The target is an acetyltransferase (GNAT) family protein from Myroides.

Target sequence: MITIEKKSIQEQPSKTELESYVTFLHTNLEEYGDKKEDIEKALNYALAKDNKPGGFILIAKSETSKILGITVILDTLMEQFIPEHILVYIATDSNQRGKGIGRKLMQEAIQETKGSIALHVEPQNPAKILYEKLGFENKYLEMRLTK

Starting binder sequence: QPSASKRILREVRESGEQLRADARQLTPAEYARRLQAIIDRANREADRDIPDDPPARGLLAFVLKRFEHYGEQLARERAQ

Predicted structure:
């Protein structure tokens, strides 16, 4: 049985839990990840530390409380014209592929938000197919000239 | 006390929404000029007050880009 916990300003993780989230994200985002320091800043933003706008963290857990996946949602303080939420991280345990953990996290994130969610995904990332099936649309292309 | 990131985002929302409300009365050049002023102020404040805050700065860039896209869309519609 997979359960999903939500952490936010209303129900904050312990220091040990927060460290475990940073480690999990750092490990399982691989080439798509950030430094541990930047991951922690995003988690603190979601937890509304220092009166930041907030958001939430979803943690998928096994029956033995092993972390199977994490997603991080930030609030934008915008509405309607600009999506109310941005999903900044989603990662699943690489040893748990094919068990629908990413789908469960995304479905819960959609259920836990009232407005629109935006995200960025690399074109070659297989998660793009999941997002499209959940109703995400690719609205804009980045065109970059590197000098 | 409110965070600098929340303050900057609110200022961009307020000025950006006013720009959007005025947009039909502006040429594309006037819209772009006012948007650039909003961008420049936001970047100055972000550089000063949140220089090492990637989540907040990423979100700020996302919001500013959406106001830019709106101006481009409106200009395209009016050129038809």
């Amino acid at each position: 049985m997979i359960t999903i916990e939500k952490k936010s300003i209303q129900e904050q993780p312990s220091k040990t839990e927060l460290e475990s989230y940073v480690t999990f994200l750092h490990t399982n985002l691989e080439e798509y990840g950030d430094k541990k320091e930047d991951i922690e800043k995003a988690l603190n933003y979601a937890l509304a530390k220092d009166n930041k706008p907030g958001g939430f963290i979803l943690i998928a857990k096994s029956e033995t409380s092993k972390i199977l996946g994490i997603t991080v949602i930030l609030d934008t303080l915008m509405e309607q014209f600009i999506p109310e939420h941005i999903l900044v991280y989603i990662a699943t345990d690489s040893n748990q592929r094919g068990k629908g953990i990413g789908r469960k996290l995304m479905q819960e994130a959609i259920q836990e938000t009232k407005g629109s969610i935006a995200l960025h995904v690399e074109p070659q990332n297989p998660a793009k197919i999941l997002y499209e099936k959940l109703g995400f649309e690719n609205k804009y292309l980045e065109m970059r000239l590197t000098k | 006390q409110p965070s600098a990131s929340k303050r900057i985002l609110r200022e961009v929302r307020e000025s950006g929404e006013q720009l959007r409300a005025d947009a039909r009365q502006l040429t594309p050049a006037e819209y772009a000029r006012r948007l650039q002023a909003i961008i420049d102020r936001a970047n100055r404040e972000a550089d000063r007050d949140i220089p090492d805050d990637p989540p907040a700065r990423g979100l700020l860039a996302f919001v500013l880009k959406r106001f830019e896209h709106y101006g481009e869309q409106l200009a395209r519609e009016r050129a038809q």

All structures, and the effect of every sequence change, were predicted by computation rather than measured.

## Trial 1: Arg20, Asp52, Leu59

The binder received histidine in place of Arg20, Asp52 and Leu59. On the target, Arg20 had touched Phe81, Asp52 had formed a salt bridge with Lys41, and Leu59 had rested against Thr76 and Ile86. The variant scored below the start, which remained the incumbent. No reliable binding pose emerged, and the three effects could not be separated.

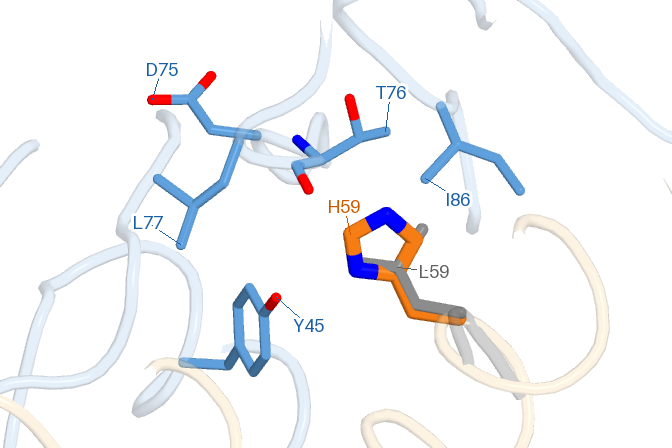
Histidine (orange) in place of Leu59 (gray), overlaid on the earlier pose, with target Tyr45, Thr76 and Ile86 (blue). Here and below, any dashes link polar atoms that lie close in one sampled model; the text goes by what most predictions agree on, which may be fewer bonds.

## Trial 2: Lys6

Histidine went in place of Lys6, a first-helix residue that hydrogen-bonded to target Asn51 and touched Pro53 and Leu77. Predicted binding was about the same, and the incumbent stayed. His6 kept the contacts with Pro53 and Leu77 but lost the hydrogen bonds, suggesting that those bonds contributed little.

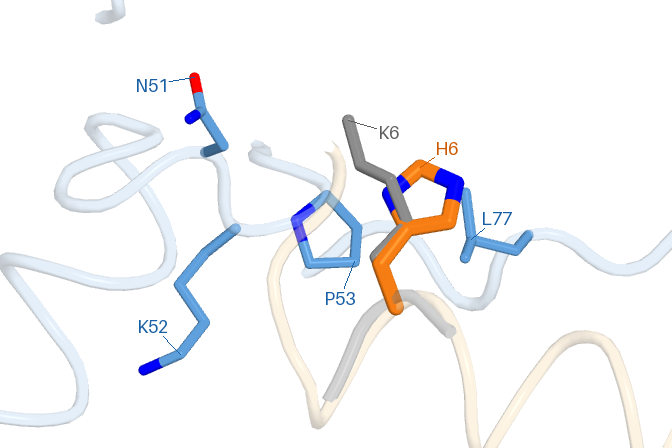
Histidine in place of Lys6, with target Asn51, Pro53 and Leu77.

## Trial 3: Asp53, Pro54, Val63

This trial put serine in place of Asp53, isoleucine in place of Pro54 and alanine in place of Val63. Asp53 had paired with target Lys52, Pro54 had met Asp38, and Val63 had lain against Met78 and Ile82. The variant came out far behind in the prediction and was dropped. Its pose was uncertain, but losing a salt bridge and shrinking a hydrophobic side chain may both have hurt.

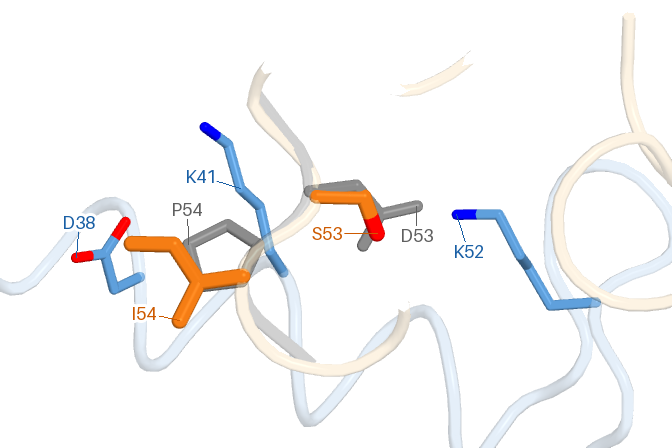
Isoleucine in place of Pro54 and serine in place of Asp53, overlaid on the earlier pose, with target Asp38, Lys41 and Lys52.

## Trial 4: Phe62

Leucine was tried in place of Phe62, which reached from the binder's third helix to target Ile82, Pro83 and Ala118. The replacement was computed to be unfavorable and was not kept. No dependable contacts were modelled; leucine is also hydrophobic, but perhaps could not cover the surface that the ring had spanned.

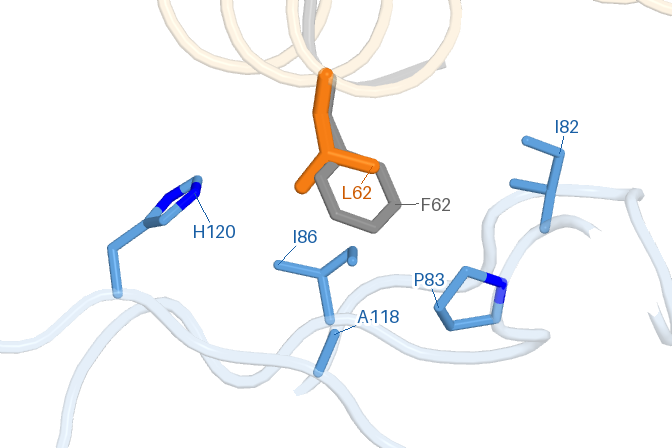
Leucine in place of Phe62, with target Ile82, Pro83 and Ala118.

## Trial 5: Leu59

Glutamine stood in place of Leu59, the third-helix residue touching target Thr76 and Ile86. This was predicted to diminish binding greatly, so leucine stayed. The binder could not be placed with confidence. Since the two side chains are similar in size, the likely cost was burying a polar amide against a largely nonpolar surface.

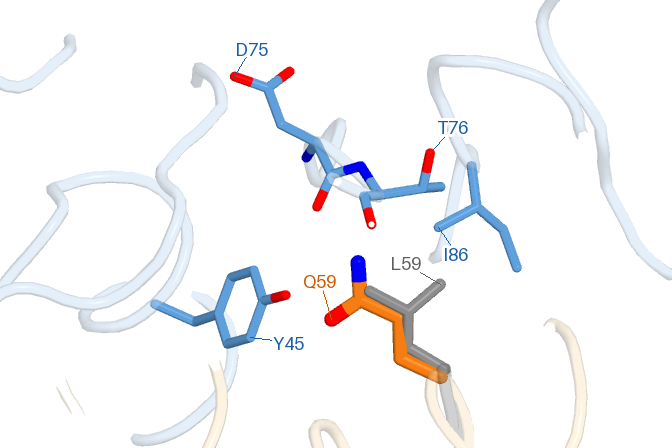
Glutamine in place of Leu59, overlaid on the earlier pose, with target Tyr45, Thr76 and Ile86.

## Trial 6: Pro54

Tyrosine went in place of Pro54, which began the third helix beside target Asp38. The variant scored far below the incumbent and was set aside. It gave no trustworthy pose, though a large aromatic ring may simply have lacked room there.

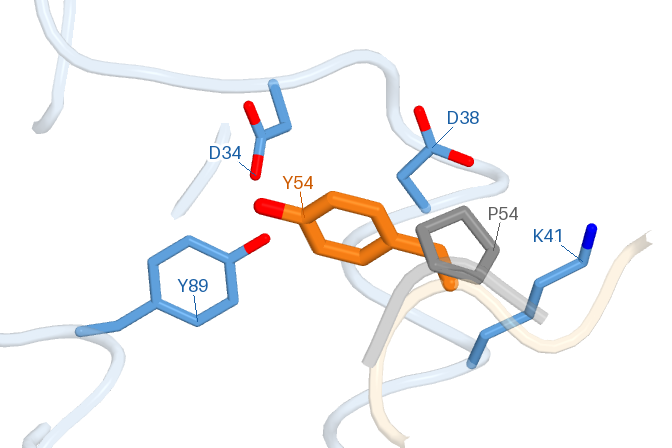
Tyrosine in place of Pro54, with target Asp34, Asp38, Lys41 and Tyr89.

## Trial 7: Gln1, Val63, Tyr70

The binder took phenylalanine in place of Gln1, methionine in place of Val63 and serine in place of Tyr70. Gln1's backbone had hydrogen-bonded to target Asn51, Val63 had touched Met78 and Ile82, and Tyr70 had leaned on Phe81. The variant was predicted to bind far more weakly, and the incumbent held. With the pose unresolved, crowding by methionine and loss of the tyrosine ring were both possible causes.

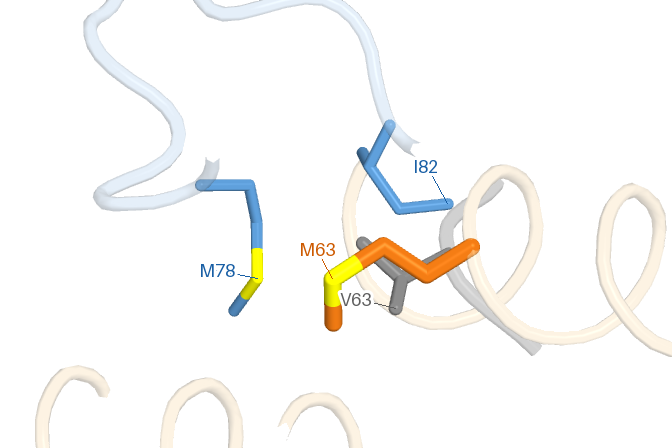
Methionine in place of Val63, with target Met78 and Ile82.

## Trial 8: Arg66

Glutamate was tried in place of Arg66, a third-helix residue that hydrogen-bonded to the backbone of target Phe81 and touched Phe81, Ile82 and Tyr140. The variant scored far above the start and became the incumbent. Glu66 touched only Ile82, while binder Arg20 gained a hydrogen bond to target Gln80 and binder Leu59 reached target Leu74. A shorter, oppositely charged side chain may have let the helices settle better, although the contacts did not fully explain so large a gain.

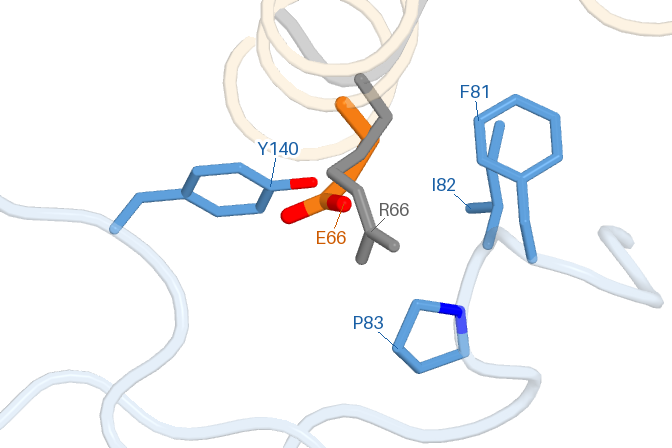
Glutamate in place of Arg66, with target Phe81, Ile82 and Tyr140.

## Trial 9: Leu59, Val63, Phe67

The third helix received proline in place of Leu59, isoleucine in place of Val63 and tyrosine in place of Phe67. Leu59 had sat among target Tyr45, Leu74, Thr76 and Ile86, Val63 against Met78 and Ile82, and Phe67 against Phe81 and Ile82. The combination was computed to be highly unfavorable and was discarded. No pose was reliable. Proline, which disrupts helical hydrogen bonding, was a natural suspect, but was not tested alone.

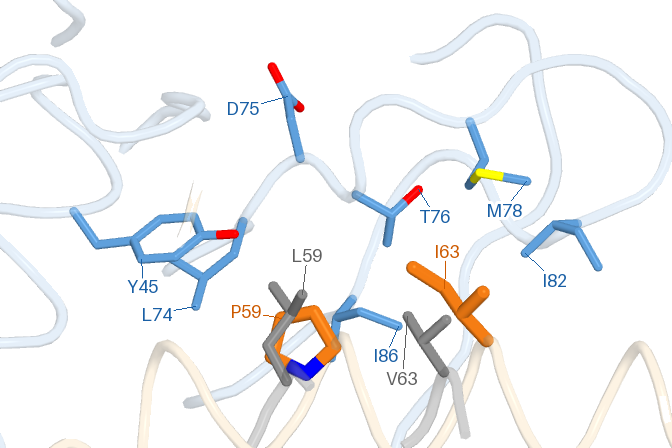
Proline in place of Leu59 and isoleucine in place of Val63, with target Tyr45, Leu74, Met78, Ile82 and Ile86.

## Trial 10: His69

Tryptophan went in place of His69, which met target Tyr140 from farther along the third helix. The variant came out behind in the prediction, so histidine stayed. Trp69 touched both Lys139 and Tyr140 of the target, but binder Arg20, Ala56 and Phe62 lost their respective contacts with target Gln80, Tyr45 and His120. Accommodating the larger ring may have shifted the binder.

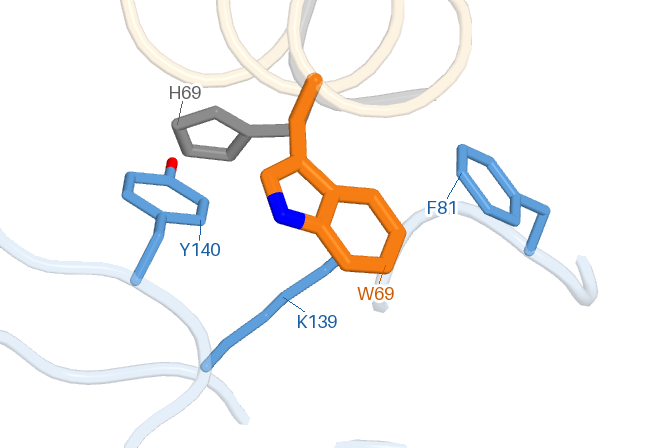
Tryptophan in place of His69, with target Phe81, Lys139 and Tyr140.

## Trial 11: Glu17, Pro54, Leu59

This trial combined glutamine in place of Glu17, arginine in place of Pro54 and lysine in place of Leu59. Glu17 had lain near the like charge of target Glu79, Pro54 against Asp38, and Leu59 in the patch around Leu74 and Ile86. Predicted binding was much weaker, leaving the incumbent unchanged. The pose was uncertain, but a charge in that hydrophobic patch could have outweighed any relief of repulsion.

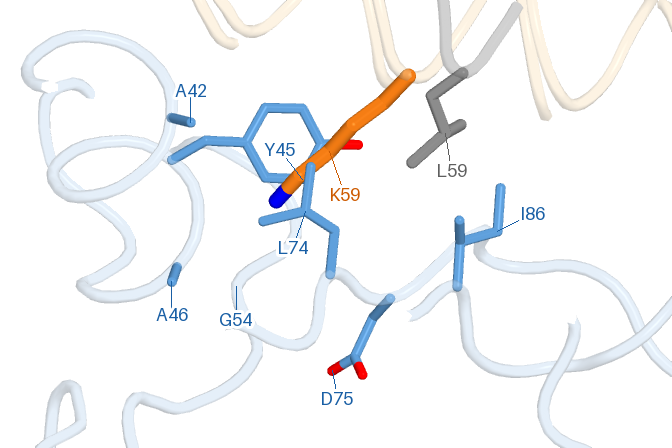
Lysine in place of Leu59, overlaid on the earlier pose, with target Tyr45, Leu74 and Ile86.

## Trial 12: His69

Isoleucine stood in place of His69, the neighbor of target Tyr140. It scored below the incumbent and was not retained. Ile69 still touched Tyr140, so the contacts offered no explanation. As tryptophan had also lost, histidine's compact, polar ring may have suited this spot.

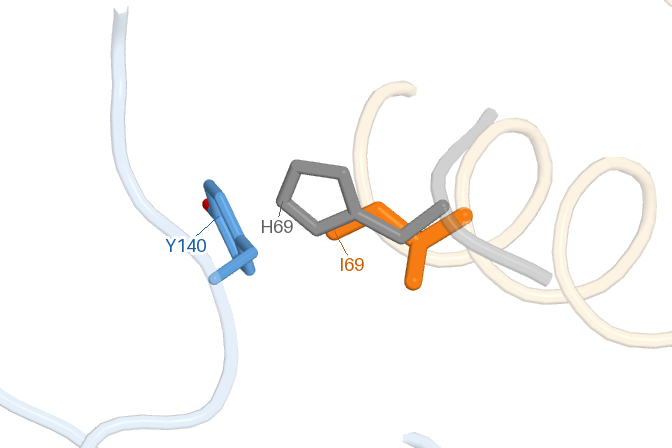
Isoleucine in place of His69, with target Tyr140.

## Trial 13: Tyr70

Phenylalanine in place of Tyr70 removed the hydroxyl from a binder ring resting on target Phe81. The prediction was essentially level, and tyrosine stayed. Phe70 made the same contact, so the hydroxyl appeared dispensable.

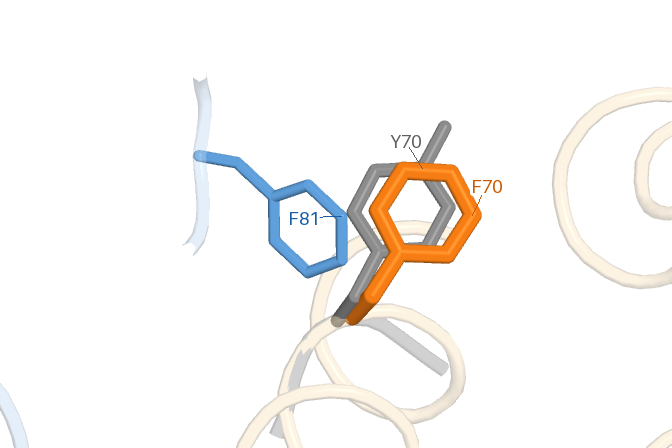
Phenylalanine in place of Tyr70, with target Phe81.

## Trial 14: Arg13, Ala56, Tyr70

The binder took valine in place of Arg13, methionine in place of Ala56 and phenylalanine in place of Tyr70. Arg13 had hydrogen-bonded to the backbone of target Leu77 and touched Met78, Ala56 had met Tyr45, and Tyr70 had met Phe81. The variant scored far below the incumbent and was dropped.

Val13 kept Met78 but lost the hydrogen bond, Met56 touched target Lys52 instead of Tyr45, and Phe70 stayed on Phe81. Binder Ser3, Ser5 and Lys6 also lost contacts with the target's Asn51–Pro53 loop. Because Phe70 alone had been neutral, the cost probably arose at position 13, position 56 or both.

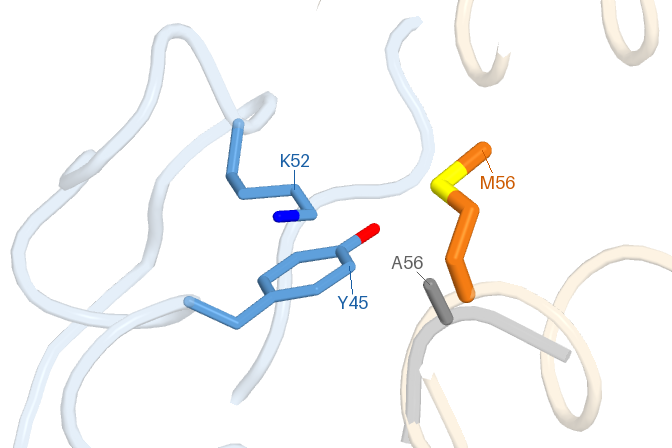
Methionine in place of Ala56, with target Tyr45 and Lys52.

## Trial 15: Gln1

Threonine went in place of Gln1, which only grazed target Asn51. Predicted binding hardly moved, and the incumbent remained. Thr1 was just as peripheral, though binder Ser3 gained a contact with Asn51. The terminal side chain seemed to matter little.

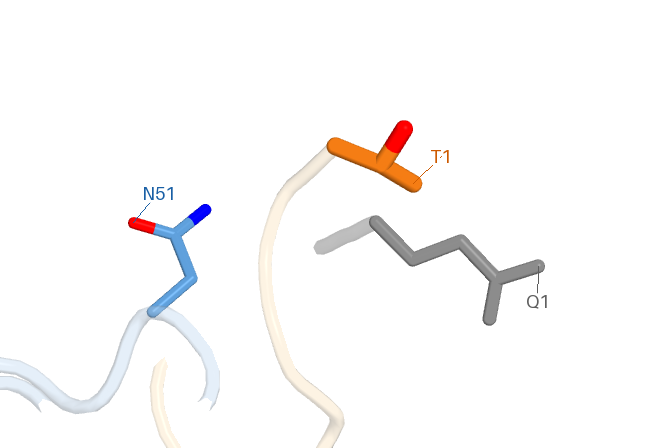
Threonine in place of Gln1, with target Asn51.

## Trial 16: Pro54, Leu59, Phe67

The third helix received valine in place of Pro54, isoleucine in place of Leu59 and tyrosine in place of Phe67. Pro54 had touched target Asp38; Leu59, Tyr45, Leu74, Thr76 and Ile86; and Phe67, Phe81 and Ile82. Together the replacements were predicted to boost binding, and all three were carried forward.

Each kept its predecessor's partners, while some contacts elsewhere disappeared, including binder Arg20's hydrogen bond to target Gln80. The contacts therefore did not explain the gain. A better nonpolar fit was possible, but no single replacement could be credited.

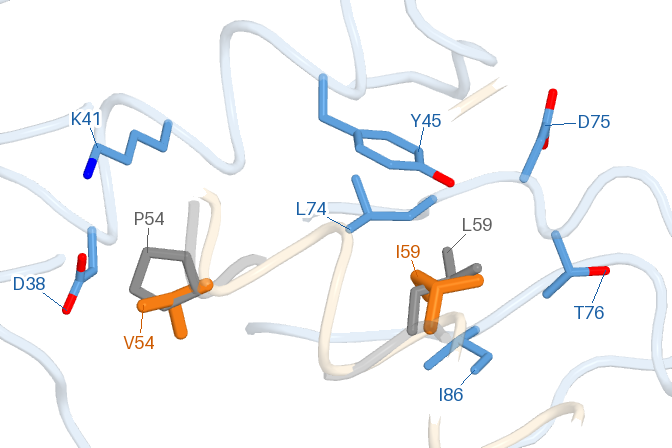
Isoleucine in place of Leu59 and valine in place of Pro54, with target Asp38, Tyr45, Leu74 and Ile86.

## Trial 17: Glu66

Phenylalanine was tried in place of Glu66, which touched target Ile82. It came out far behind in the prediction, and glutamate stayed. Phe66 reached more of the target, touching Phe81, Ile82 and Pro83. Arginine had likewise touched more and fared worse, suggesting that modest size, negative charge or both mattered more here than contact area.

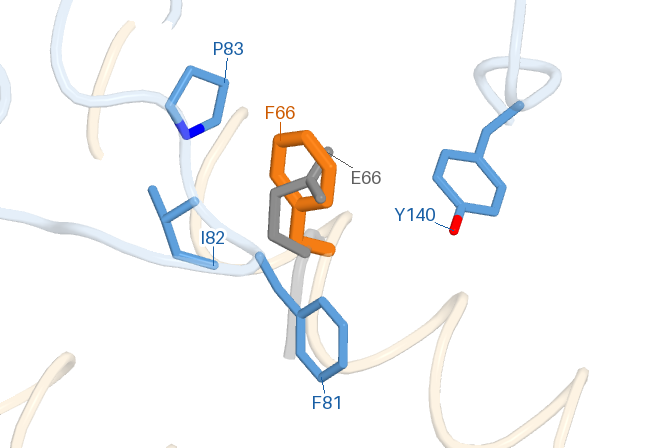
Phenylalanine in place of Glu66, with target Phe81, Ile82 and Pro83.

## Trial 18: Ile59

Valine went in place of Ile59, which sat among target Tyr45, Leu74, Thr76 and Ile86. The variant was predicted to bind more tightly and became the incumbent. Val59 kept those partners, and binder Arg20 regained its hydrogen bond to target Gln80. The smaller hydrophobic side chain may have let the helix seat more comfortably.

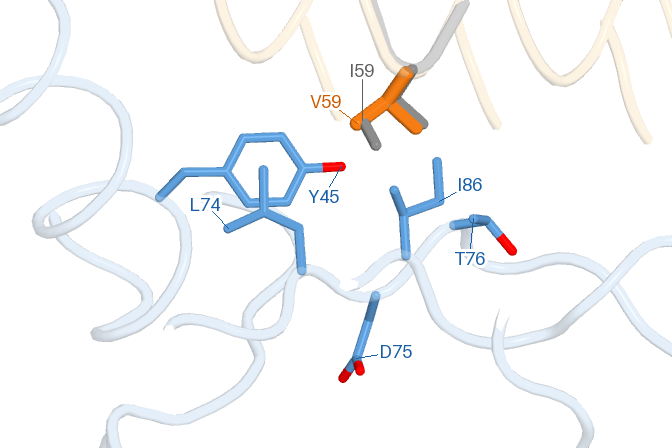
Valine in place of Ile59, with target Tyr45, Leu74, Thr76 and Ile86.

## What the predictions favored

The best design came from trial 18. It carried Val54, Val59, Glu66 and Tyr67 and scored far above the start.

Final binder sequence: QPSASKRILREVRESGEQLRADARQLTPAEYARRLQAIIDRANREADRDIPDDVPARGVLAFVLKEYEHYGEQLARERAQ

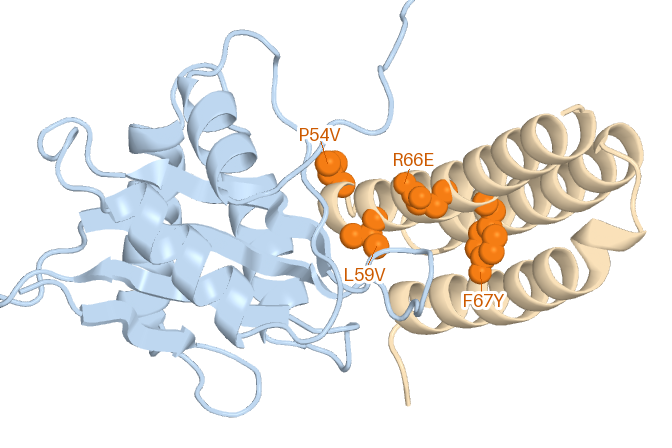
The final complex, with the target pale blue, the binder pale orange and side chains differing from the start as orange spheres.

The binder's third helix carried most of the modelled interface. At position 59, facing target Tyr45, Leu74, Thr76 and Ile86, the predictions favored a compact aliphatic residue, valine above all. Glutamine was strongly disfavored there, and combinations containing histidine, lysine or proline also lost. Position 66, beside target Ile82, strongly preferred glutamate to arginine or phenylalanine. Phe62 was better than leucine, and His69, against target Tyr140, was better than tryptophan or isoleucine. Position 54 accepted proline or valine but not bulky tyrosine, while position 70 took either tyrosine or phenylalanine against target Phe81.

Support for keeping binder Val63, a small Ala56, Tyr67 and the hydrogen-bonding Arg13 and Arg20 was less direct, since these changed only in combinations. Positions 1 and 6 tolerated the single replacements tried. Overall, the predictions favored compact hydrophobic side chains alongside the existing rings, and disfavored added bulk even where it touched more of the target.